A binder for this site on the CRISPR locus-related DNA-binding protein of a Nitrososphaeria archaeon faces a mixed chemical problem. The target's helices set greasy isoleucines beside charged side chains, while its strands present polar backbone groups and aromatic rings. One nanobody surface has to suit them all.

Target sequence: MPTNNNSAGKLRKLFVATLGFDEKFIIRSLIRNGLSIGDSVIIFAPKGYLQDDKSAKAAEAVKEIVAKILPNIELRIEEYNLREGFAEEICRIRSVILSYEFDAVIACLSGGMRALILGVFSTLLTLNSYRIIIEVEFENLEHYIRIPLNTLKTPYSNRWLTILDYLSSGNSVRAISKSIGLSPATVSRIINDMRHYKLVGENNQVTEDGHFYMKMYKSLSQKIETNI

Starting nanobody (VHH): QVQLAETGGGLVQPGGARTLSCAASESVSSFQQMGWYRQAPGKPRELVAEIYRNGPILYGDSLKGRFTISRDNAANTVNLQMNNLAPEDTALYYCNAVYQTGYDAYHYWGQGTQVTVSS

Modelled complex:
Amino acid sequence: MPTNNNSAGKLRKLFVATLGFDEKFIIRSLIRNGLSIGDSVIIFAPKGYLQDDKSAKAAEAVKEIVAKILPNIELRIEEYNLREGFAEEICRIRSVILSYEFDAVIACLSGGMRALILGVFSTLLTLNSYRIIIEVEFENLEHYIRIPLNTLKTPYSNRWLTILDYLSSGNSVRAISKSIGLSPATVSRIINDMRHYKLVGENNQVTEDGHFYMKMYKSLSQKIETNI
Amino acid sequence: QVQLAETGGGLVQPGGARTLSCAASESVSSFQQMGWYRQAPGKPRELVAEIYRNGPILYGDSLKGRFTISRDNAANTVNLQMNNLAPEDTALYYCNAVYQTGYDAYHYWGQGTQVTVSS
């Protein structure tokens, strides 16, 4: 007996995928991210994919397995026209994605032609105010990565890196204020800004996204020196 | 470093059964997923079965319901029950485990255990 998912605080996920020849990359992503009632699945495939035996077989396998997991879930396969202008396809794909109601995006970009993958990735880059995780699993099965796209898009800030480093070492707002020469109110405002970007949690702890941000920009970081 | 050790391989007659076991150096409940792959000579490695931390199981396409994967937290193993074995099941069977650290997830592989189904 389903109720309004919004009232329970449950996040509706839009699963985005690029179609290649091996459906198991898509299936693995759906399973490990907990495909559930209220979610939707959209798969982008090159125009004419039904004329290619491997692609058509992969598409059918995804449909069959998703139907076994959740028989009534919304699943759509949308063709990507690789001959269209790149910017035009970004606009069209964005319109298709935004036709769904969702709180977060999980994108499996492990398979498919490079142009298709880059097209979908580029489209996701244009989305703001959404939680977007991109997954890429290597075909040799040595590694998969999760890319927190919002964090990847977050610009470099030496001040944010400095405060994150102090927070990860357990420093209070007051201690940070003294160390870097900003008022406690200013430090708190910056921490709130970082919390909006999900880099810092409710108790001022550095999140996994905050650690990703720190690692990604480590070679650019420069300690703020206090005057002697 | 994660270490995986497979046991239970060997020679089996057609129609026979065998249980493979994978012991891990880490708690089996700490992996994002664990599973079994197999590789016959001259063929690519293929999925046999995987079990996810959140409970779901994915089986390879060619098994026709003859294989069952399970996780035994008390024994700290992931097991593959293989029934009604046929010569086409002859392969080197590998344990696989995926451990996620932050935004990277690494596959770890055992050395493999040979299952040979004789005619």
């Amino acid at each position: 007996m389903p109720t309004n998912n919004n009232s329970a605080g449950k996040l509706r996920k839009l699963f985005v995928a690029t179609l290649g020849f091996d459906e198991k990359f898509i299936i693995r992503s759906l399973i490990r991210n907990g495909l559930s009632i209220g979610d939707s699945v959209i798969i982008f495939a090159p125009k004419g994919y039904l004329q290619d035996d491997k692609s058509a077989k992969a598409a059918e396998a995804v449909k069959e397995i998703v139907a076994k997991i959740l028989p009534n879930i919304e699943l759509r396969i949308e063709e990507y026209n690789l001959r269209e202008g790149f910017a035009e396809e970004i606009c069209r794909i964005r319109s298709v994605i935004l036709s769904y109601e969702f709180d977060a995006v999980i994108a499996c970009l492990s398979g498919g032609m490079r142009a298709l993958i880059l097209g979908v990735f580029s489209t996701l880059l244009t989305l703001n105010s959404y939680r977007i995780i991109i997954e890429v699993e290597f075909e040799n099965l040595e590694h998969y990565i999760r890319i927190p796209l919002n964090t990847l898009k977050t610009p470099y800030s030496n001040r944010w890196l400095t405060i994150l480093d102090y927070l990860s070492s357990g420093n209070s707002v007051r201690a940070i204020s003294k160390s870097i020469g900003l008022s406690p109110a200013t430090v708190s405002r910056i921490i709130n800004d970082m919390r909006h970007y999900k880099l810092v949690g409710e108790n001022n702890q550095v999140t996994e996204d905050g650690h990703f941000y720190m690692k990604m920009y480590k070679s650019l970081s420069q300690k703020i020196e206090t005057n002697i | 470093q994660v270490q995986l050790a497979e046991t239970g391989g060997g020679l089996v007659q057609p129609g026979g059964a065998r249980t493979l076991s994978c012991a891990a150096s880490e708690s089996v409940s700490s992996f994002q997923q664990m599973g079994w792959y197999r590789q016959a000579p001259g063929k690519p490695r293929e999925l046999v079965a995987e079990i996810y931390r959140n409970g779901p199981i994915l089986y390879g396409d060619s098994l026709k319901g003859r294989f069952t994967i399970s996780r035994d937290n008390a024994a700290n193993t992931v097991n593959l029950q293989m029934n009604n074995l046929a010569p086409e099941d002859t392969a080197l069977y590998y344990c696989n485990a995926v451990y996620q650290t932050g935004y990277d997830a690494y596959h770890y592989w055992g050395q493999g255990t040979q299952v040979t189904v004789s005619s």

Every structure here, and every verdict on whether binding rises, falls or holds, is computed rather than measured. Numbering is sequential along each chain, not by an antibody scheme. Residues belong to the nanobody unless marked as the target's, and CDR1 to CDR3 are its binding loops. Each mutant is made from the reference, the best design so far, and compared with it.

## Mutant 1

Problem: What does Q33E+D104E+A105G, in CDR1 and CDR3, do to the starting design?

Solution: It outperforms the start in silico and becomes the reference. Where Q33 only grazed the target, E33 forms a salt bridge with target R32, though near the like-charged target E137. E104 keeps the hydrogen bond to target H143, and G105 the backbone bond to target Y144. Q32 and Q100 gain contacts, while Y37 and E50 lose their bonds to target R28. The new charge pair plausibly helps, but no replacement is tested alone.

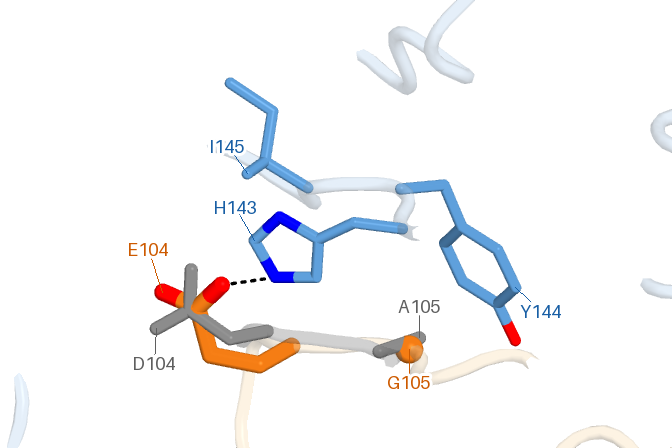
D104E+A105G by target H143, Y144 and I145, with old side chains gray, new ones orange and target residues blue. Each close-up shows one of several predicted models, with close polar atoms joined by dashes; the text goes by what most predictions agree on, which may be fewer bonds.

## Mutant 2

Problem: How does Y52P+L58I+Y103S, in CDR2 and CDR3, fare?

Solution: It is strongly disfavored by the calculation. Y103 hydrogen-bonds to target R131 and D209 and lies against target R146, P148, E208, D209 and F212. Serine retains only the backbone bond to target R146 and contact with target F212. P52 also loses target R32, while I58 adds target K24. Removing the aromatic rings is the likely cost.

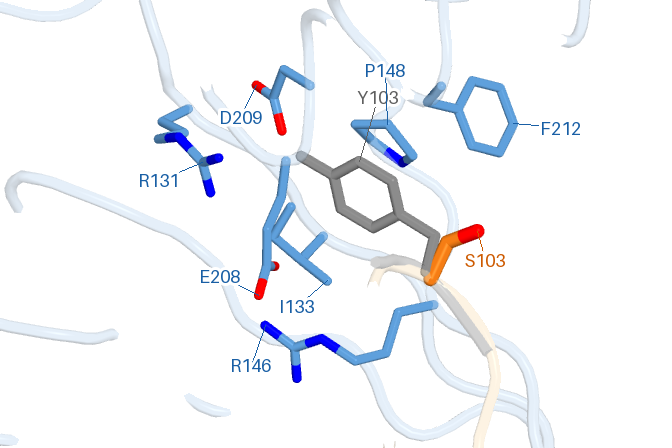
Y103S with target R131, R146, D209 and F212.

## Mutant 3

Problem: What follows from E33D+Q100Y+Y103I, in CDR1 and CDR3?

Solution: This mutant is expected to be a much weaker binder. It has no reliable modelled placement, so its contacts are unknown. Isoleucine cannot supply the hydroxyl bonds of Y103, and a ring may fit poorly where Q100 meets target Y144.

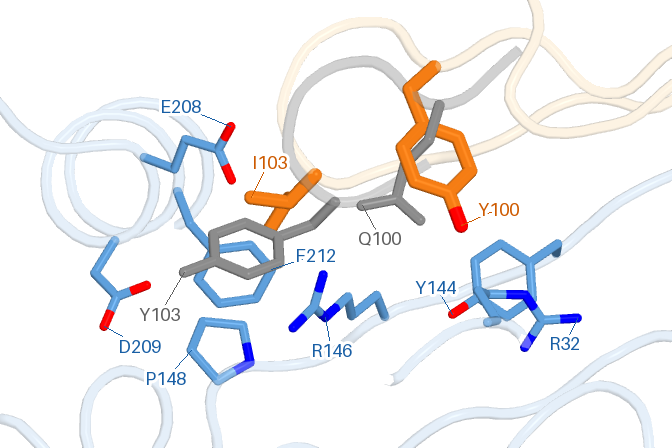
Y103I+Q100Y near target Y144, R146 and D209.

## Mutant 4

Problem: Does Q32K+N54S+L58D+Y106G, spanning all three loops, help or hurt?

Solution: It underperforms badly in silico, yielding no trustworthy complex. Plausibly, lysine at 32 repels target R32, aspartate at 58 suits target I27 and I31 less than leucine does, and glycine forfeits the contact of Y106 with target H143.

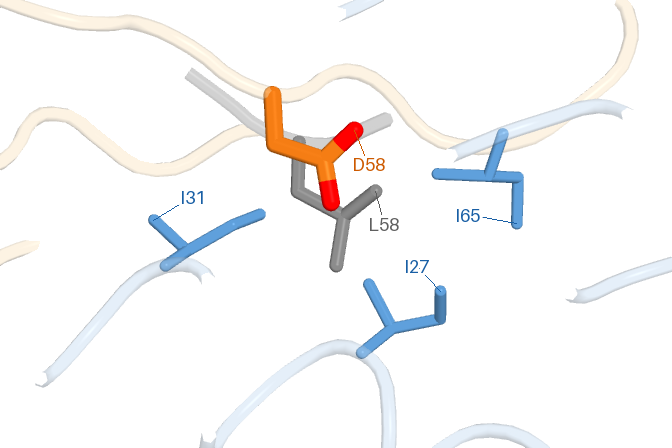
L58D beside target I27, I31 and I65.

## Mutant 5

Problem: How does N54V+Y103R+G105R, in CDR2 and CDR3, compare?

Solution: The calculation heavily disfavors it and leaves its placement uncertain. Valine cannot reproduce the hydrogen bond from N54 to the backbone of target I31. Arginine at 103 would bring positive charge toward target R131 and R146, and at 105 it may crowd the backbone pairing.

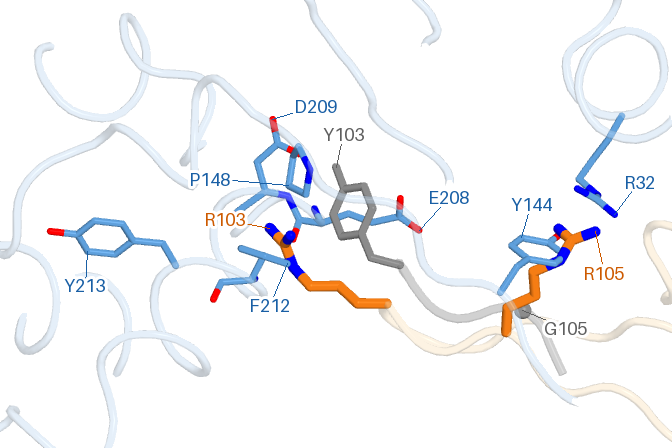
Y103R+G105R laid onto the reference's pose, near target Y144, D209 and F212.

## Mutant 6

Problem: What is the effect of Q32D+G102A+E104Q, in CDR1 and CDR3?

Solution: A weaker binder is expected. D32 gives up the contacts of Q32 with target R32, including a hydrogen bond to its backbone, and Y103 no longer rests against target R146. Yet A102 meets target E208, Q104 still bonds to target H143, and E33 and E50 gain salt bridges to target R28. These mixed changes do not clearly explain the decline.

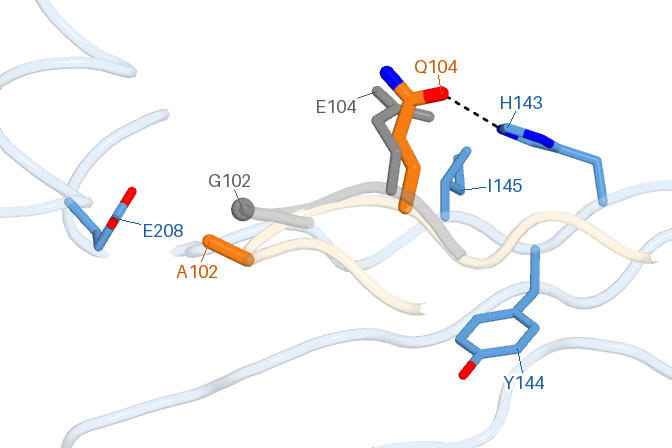
E104Q+G102A with target H143, Y144 and E208.

## Mutant 7

Problem: Where does Y52E+V98Y+G102N+Y103M, in CDR2 and CDR3, stand?

Solution: It falls far short of the reference in silico, with no dependable structure to inspect. Glutamate is probably a poor substitute for the ring covering target I31, and methionine lacks the hydroxyl of Y103. The other replacements add bulk near target Y144 and E208.

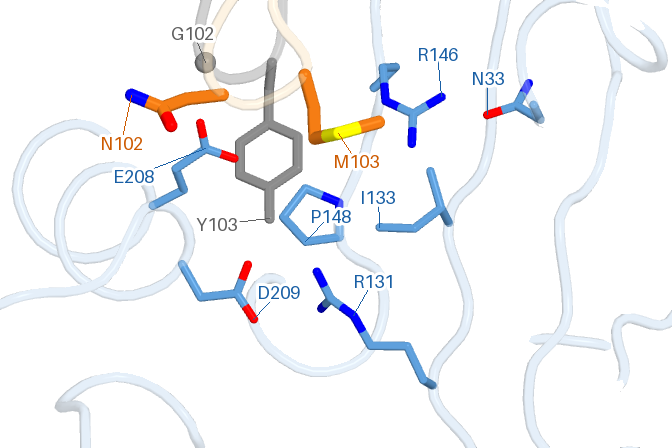
Y103M+G102N laid onto the reference's pose, near target R131, E208 and D209.

## Mutant 8

Problem: What happens with Y52M+E104R+G105S+Y106F, in CDR2 and CDR3?

Solution: It is sharply disfavored by the calculation and cannot be placed with confidence, even with Y103 intact. In the reference, residues 104 to 106 run along target H143 and Y144. Reversing a charge and adding a side chain there may disturb the pairing, although losing the ring at 52 could also matter.

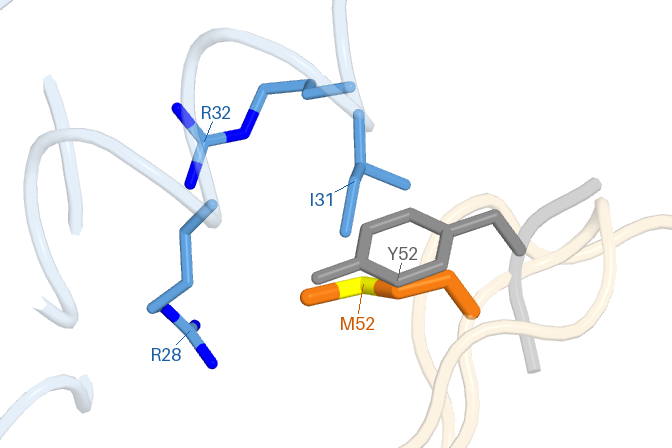
Y52M beside target R28, I31 and R32.

## Mutant 9

Problem: How does E33T+Y52M+Y103W+G105F, across all three loops, perform?

Solution: It is expected to bind far more weakly, and its geometry is unresolved. Threonine cannot form the salt bridge to target R32. Tryptophan may be too large for the Y103 site, and phenylalanine may obstruct the backbone's approach to target Y144.

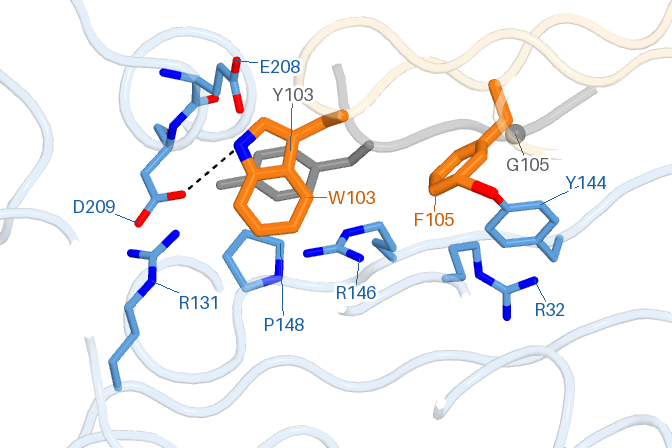
Y103W+G105F near target R131, Y144 and D209.

## Mutant 10

Problem: What comes of E33D+Y52F+P56V+Y99L, across all three loops?

Solution: It is expected to be a stronger binder and becomes the reference. The shorter D33 keeps the salt bridge to target R32 without lying close to target E137. F52 holds target I31 and R32 and adds target R28, which also regains its salt bridge with E50. V56 extends from target I31 to I69, while position 99 makes no lasting contact before or after. Less repulsion and fuller nonpolar packing are reasonable explanations, though their shares cannot be separated.

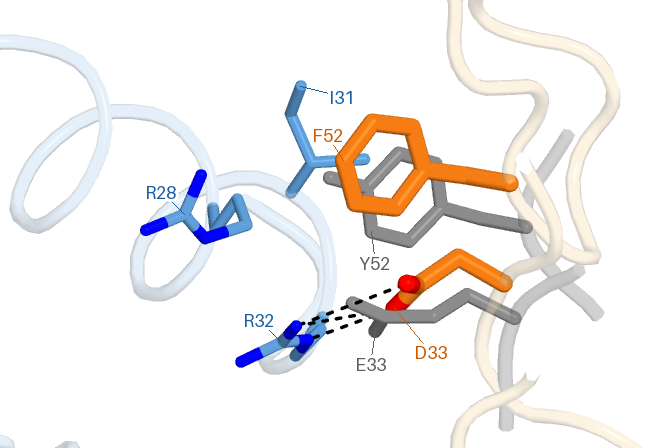
Y52F+E33D with target R28, I31 and R32.

## Mutant 11

Problem: Does E50K+V56N+Y103Q, in CDR2 and CDR3, gain or lose ground?

Solution: It greatly underperforms in silico, and no credible arrangement emerges. Lysine would face target R28 with a like charge where E50 made a salt bridge. Asparagine puts a polar group by target I31 and I69, and glutamine removes the ring at 103. Any of these could contribute.

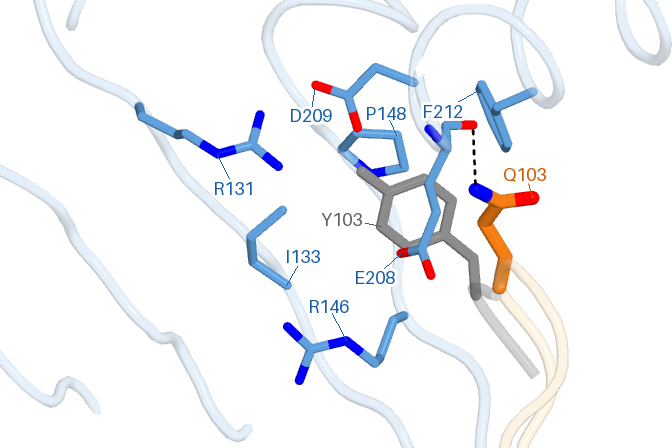
Y103Q among target R131, R146, D209 and F212.

## Mutant 12

Problem: What is the verdict on F52Y+L58F+Y106M, in CDR2 and CDR3?

Solution: The calculation disfavors it. Residues 52 and 50 stop packing against target R28, although Y37 gains a hydrogen bond to it. F58 trades target I27 for K24, and M106 preserves contact with target H143. A poorer fit against the helical surface may be responsible.

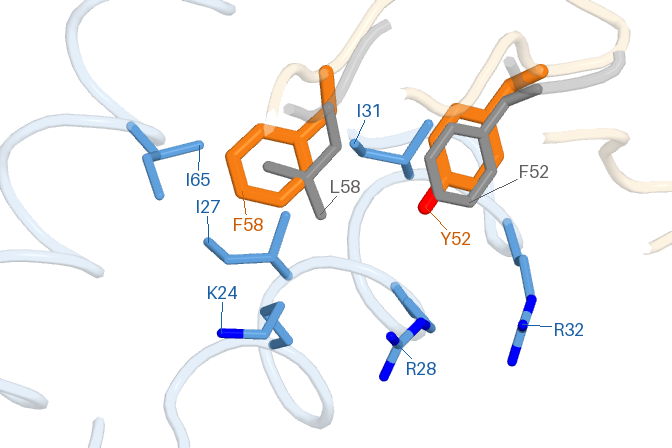
F52Y+L58F by target K24, I27, R28 and I31.

## Mutant 13

Problem: How does E50M+G102P+G105S, in CDR2 and CDR3, turn out?

Solution: Much weaker binding is expected, with no convincing model of the complex. Methionine cannot pair with the charge of target R28 as E50 does. Replacing the glycines, especially with rigid proline, may also restrict the loop shape that presents Y103.

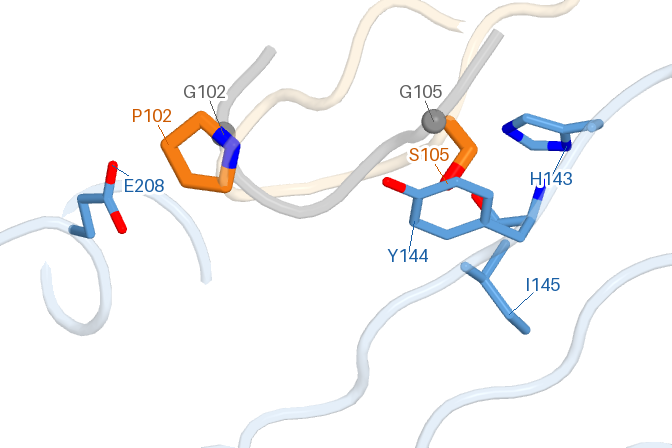
G105S+G102P laid onto the reference's pose, near target H143, Y144 and E208.

## Mutant 14

Problem: What results from D33S+F52D+Y103F+H107K, across all three loops?

Solution: It underperforms by a wide margin in silico. F103 keeps the tyrosine's packing but loses the hydrogen bonds to target R131 and D209. S33 loses its salt bridge, and D52 touches only target I31. K107 pairs with target E137 but sits near the positive target R28. The hydroxyl at 103 may matter, but this mutant does not isolate it.

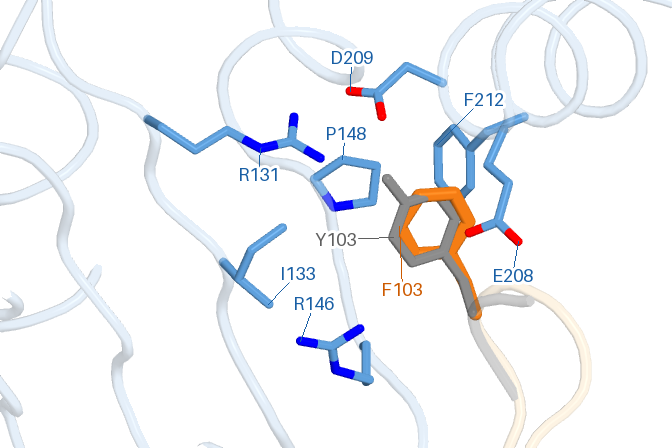
Y103F among target R131, P148, D209 and F212.

## Mutant 15

Problem: How does F52S+Y103S+E104D, in CDR2 and CDR3, rank?

Solution: It is strongly disfavored by the calculation. S52 only brushes target I31, S103 sheds most of the tyrosine's contacts, and D33 loses its salt bridge. D104 still bonds to target H143, so the missing rings are the likelier cause.

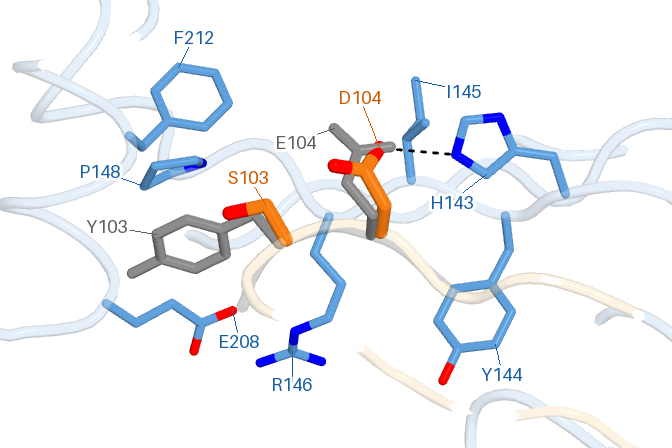
Y103S+E104D near target H143, R146 and F212.

## Mutant 16

Problem: What does D33E+E104D+H107D, in CDR1 and CDR3, do?

Solution: It is expected to be a far weaker binder. E33 and D104 keep their predecessors' bonds. D107 retains the backbone pairing with target E142 and gains a bond to the backbone of target H143, but loses the histidine's hydrogen bonds to target E137 and L141. L58 also loses target I65. An acid near target E137 and E142 is a plausible culprit, since E33 and D104 each appear in earlier references.

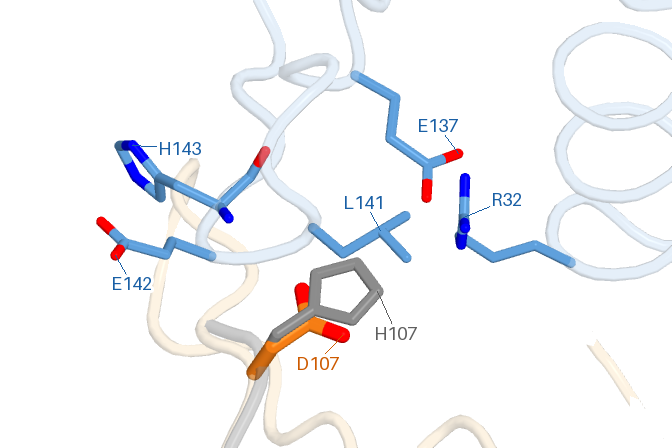
H107D with target E137, L141, E142 and H143.

## What this target wants

The best design is mutant 10, which far outperforms the start in silico and has a confidently predicted interface. Relative to the start, it carries Q33D+Y52F+P56V+Y99L+D104E+A105G.

Final sequence: QVQLAETGGGLVQPGGARTLSCAASESVSSFQDMGWYRQAPGKPRELVAEIFRNGVILYGDSLKGRFTISRDNAANTVNLQMNNLAPEDTALYYCNAVLQTGYEGYHYWGQGTQVTVSS

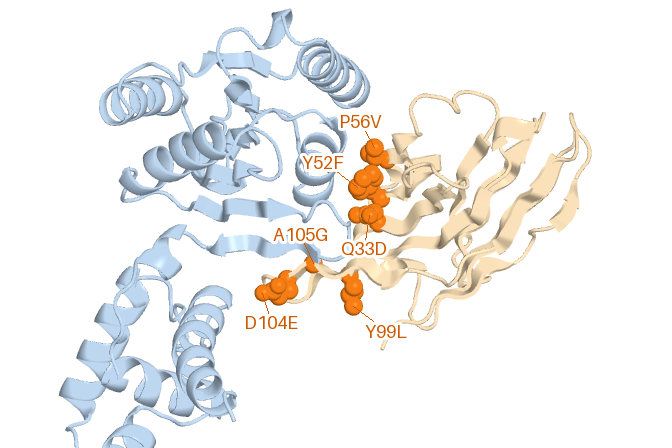
The final complex, with the target pale blue, the nanobody pale orange and side chains differing from the start as orange spheres.

Along the target's strand, the predictions favor a CDR3 that pairs backbone to backbone through positions 103, 105 and 107. They prefer tyrosine at 103, offering both a ring and a hydroxyl, a very small residue at 105, and histidine at 107 for target E137. Framework Y37 and W109 cover target L141.

On the helices, they favor acids at 33 and 50, facing target R32 and R28 respectively, phenylalanine at 52, and aliphatic side chains at 56 and 58 over target I27, I31, I65 and I69.

The predictions argue against replacing Y103, adding bulk at 105, placing a full charge at 107, removing the acid at 50, or putting strongly polar residues at 52, 56 or 58. Because every mutant combines replacements, each of these preferences remains an inference.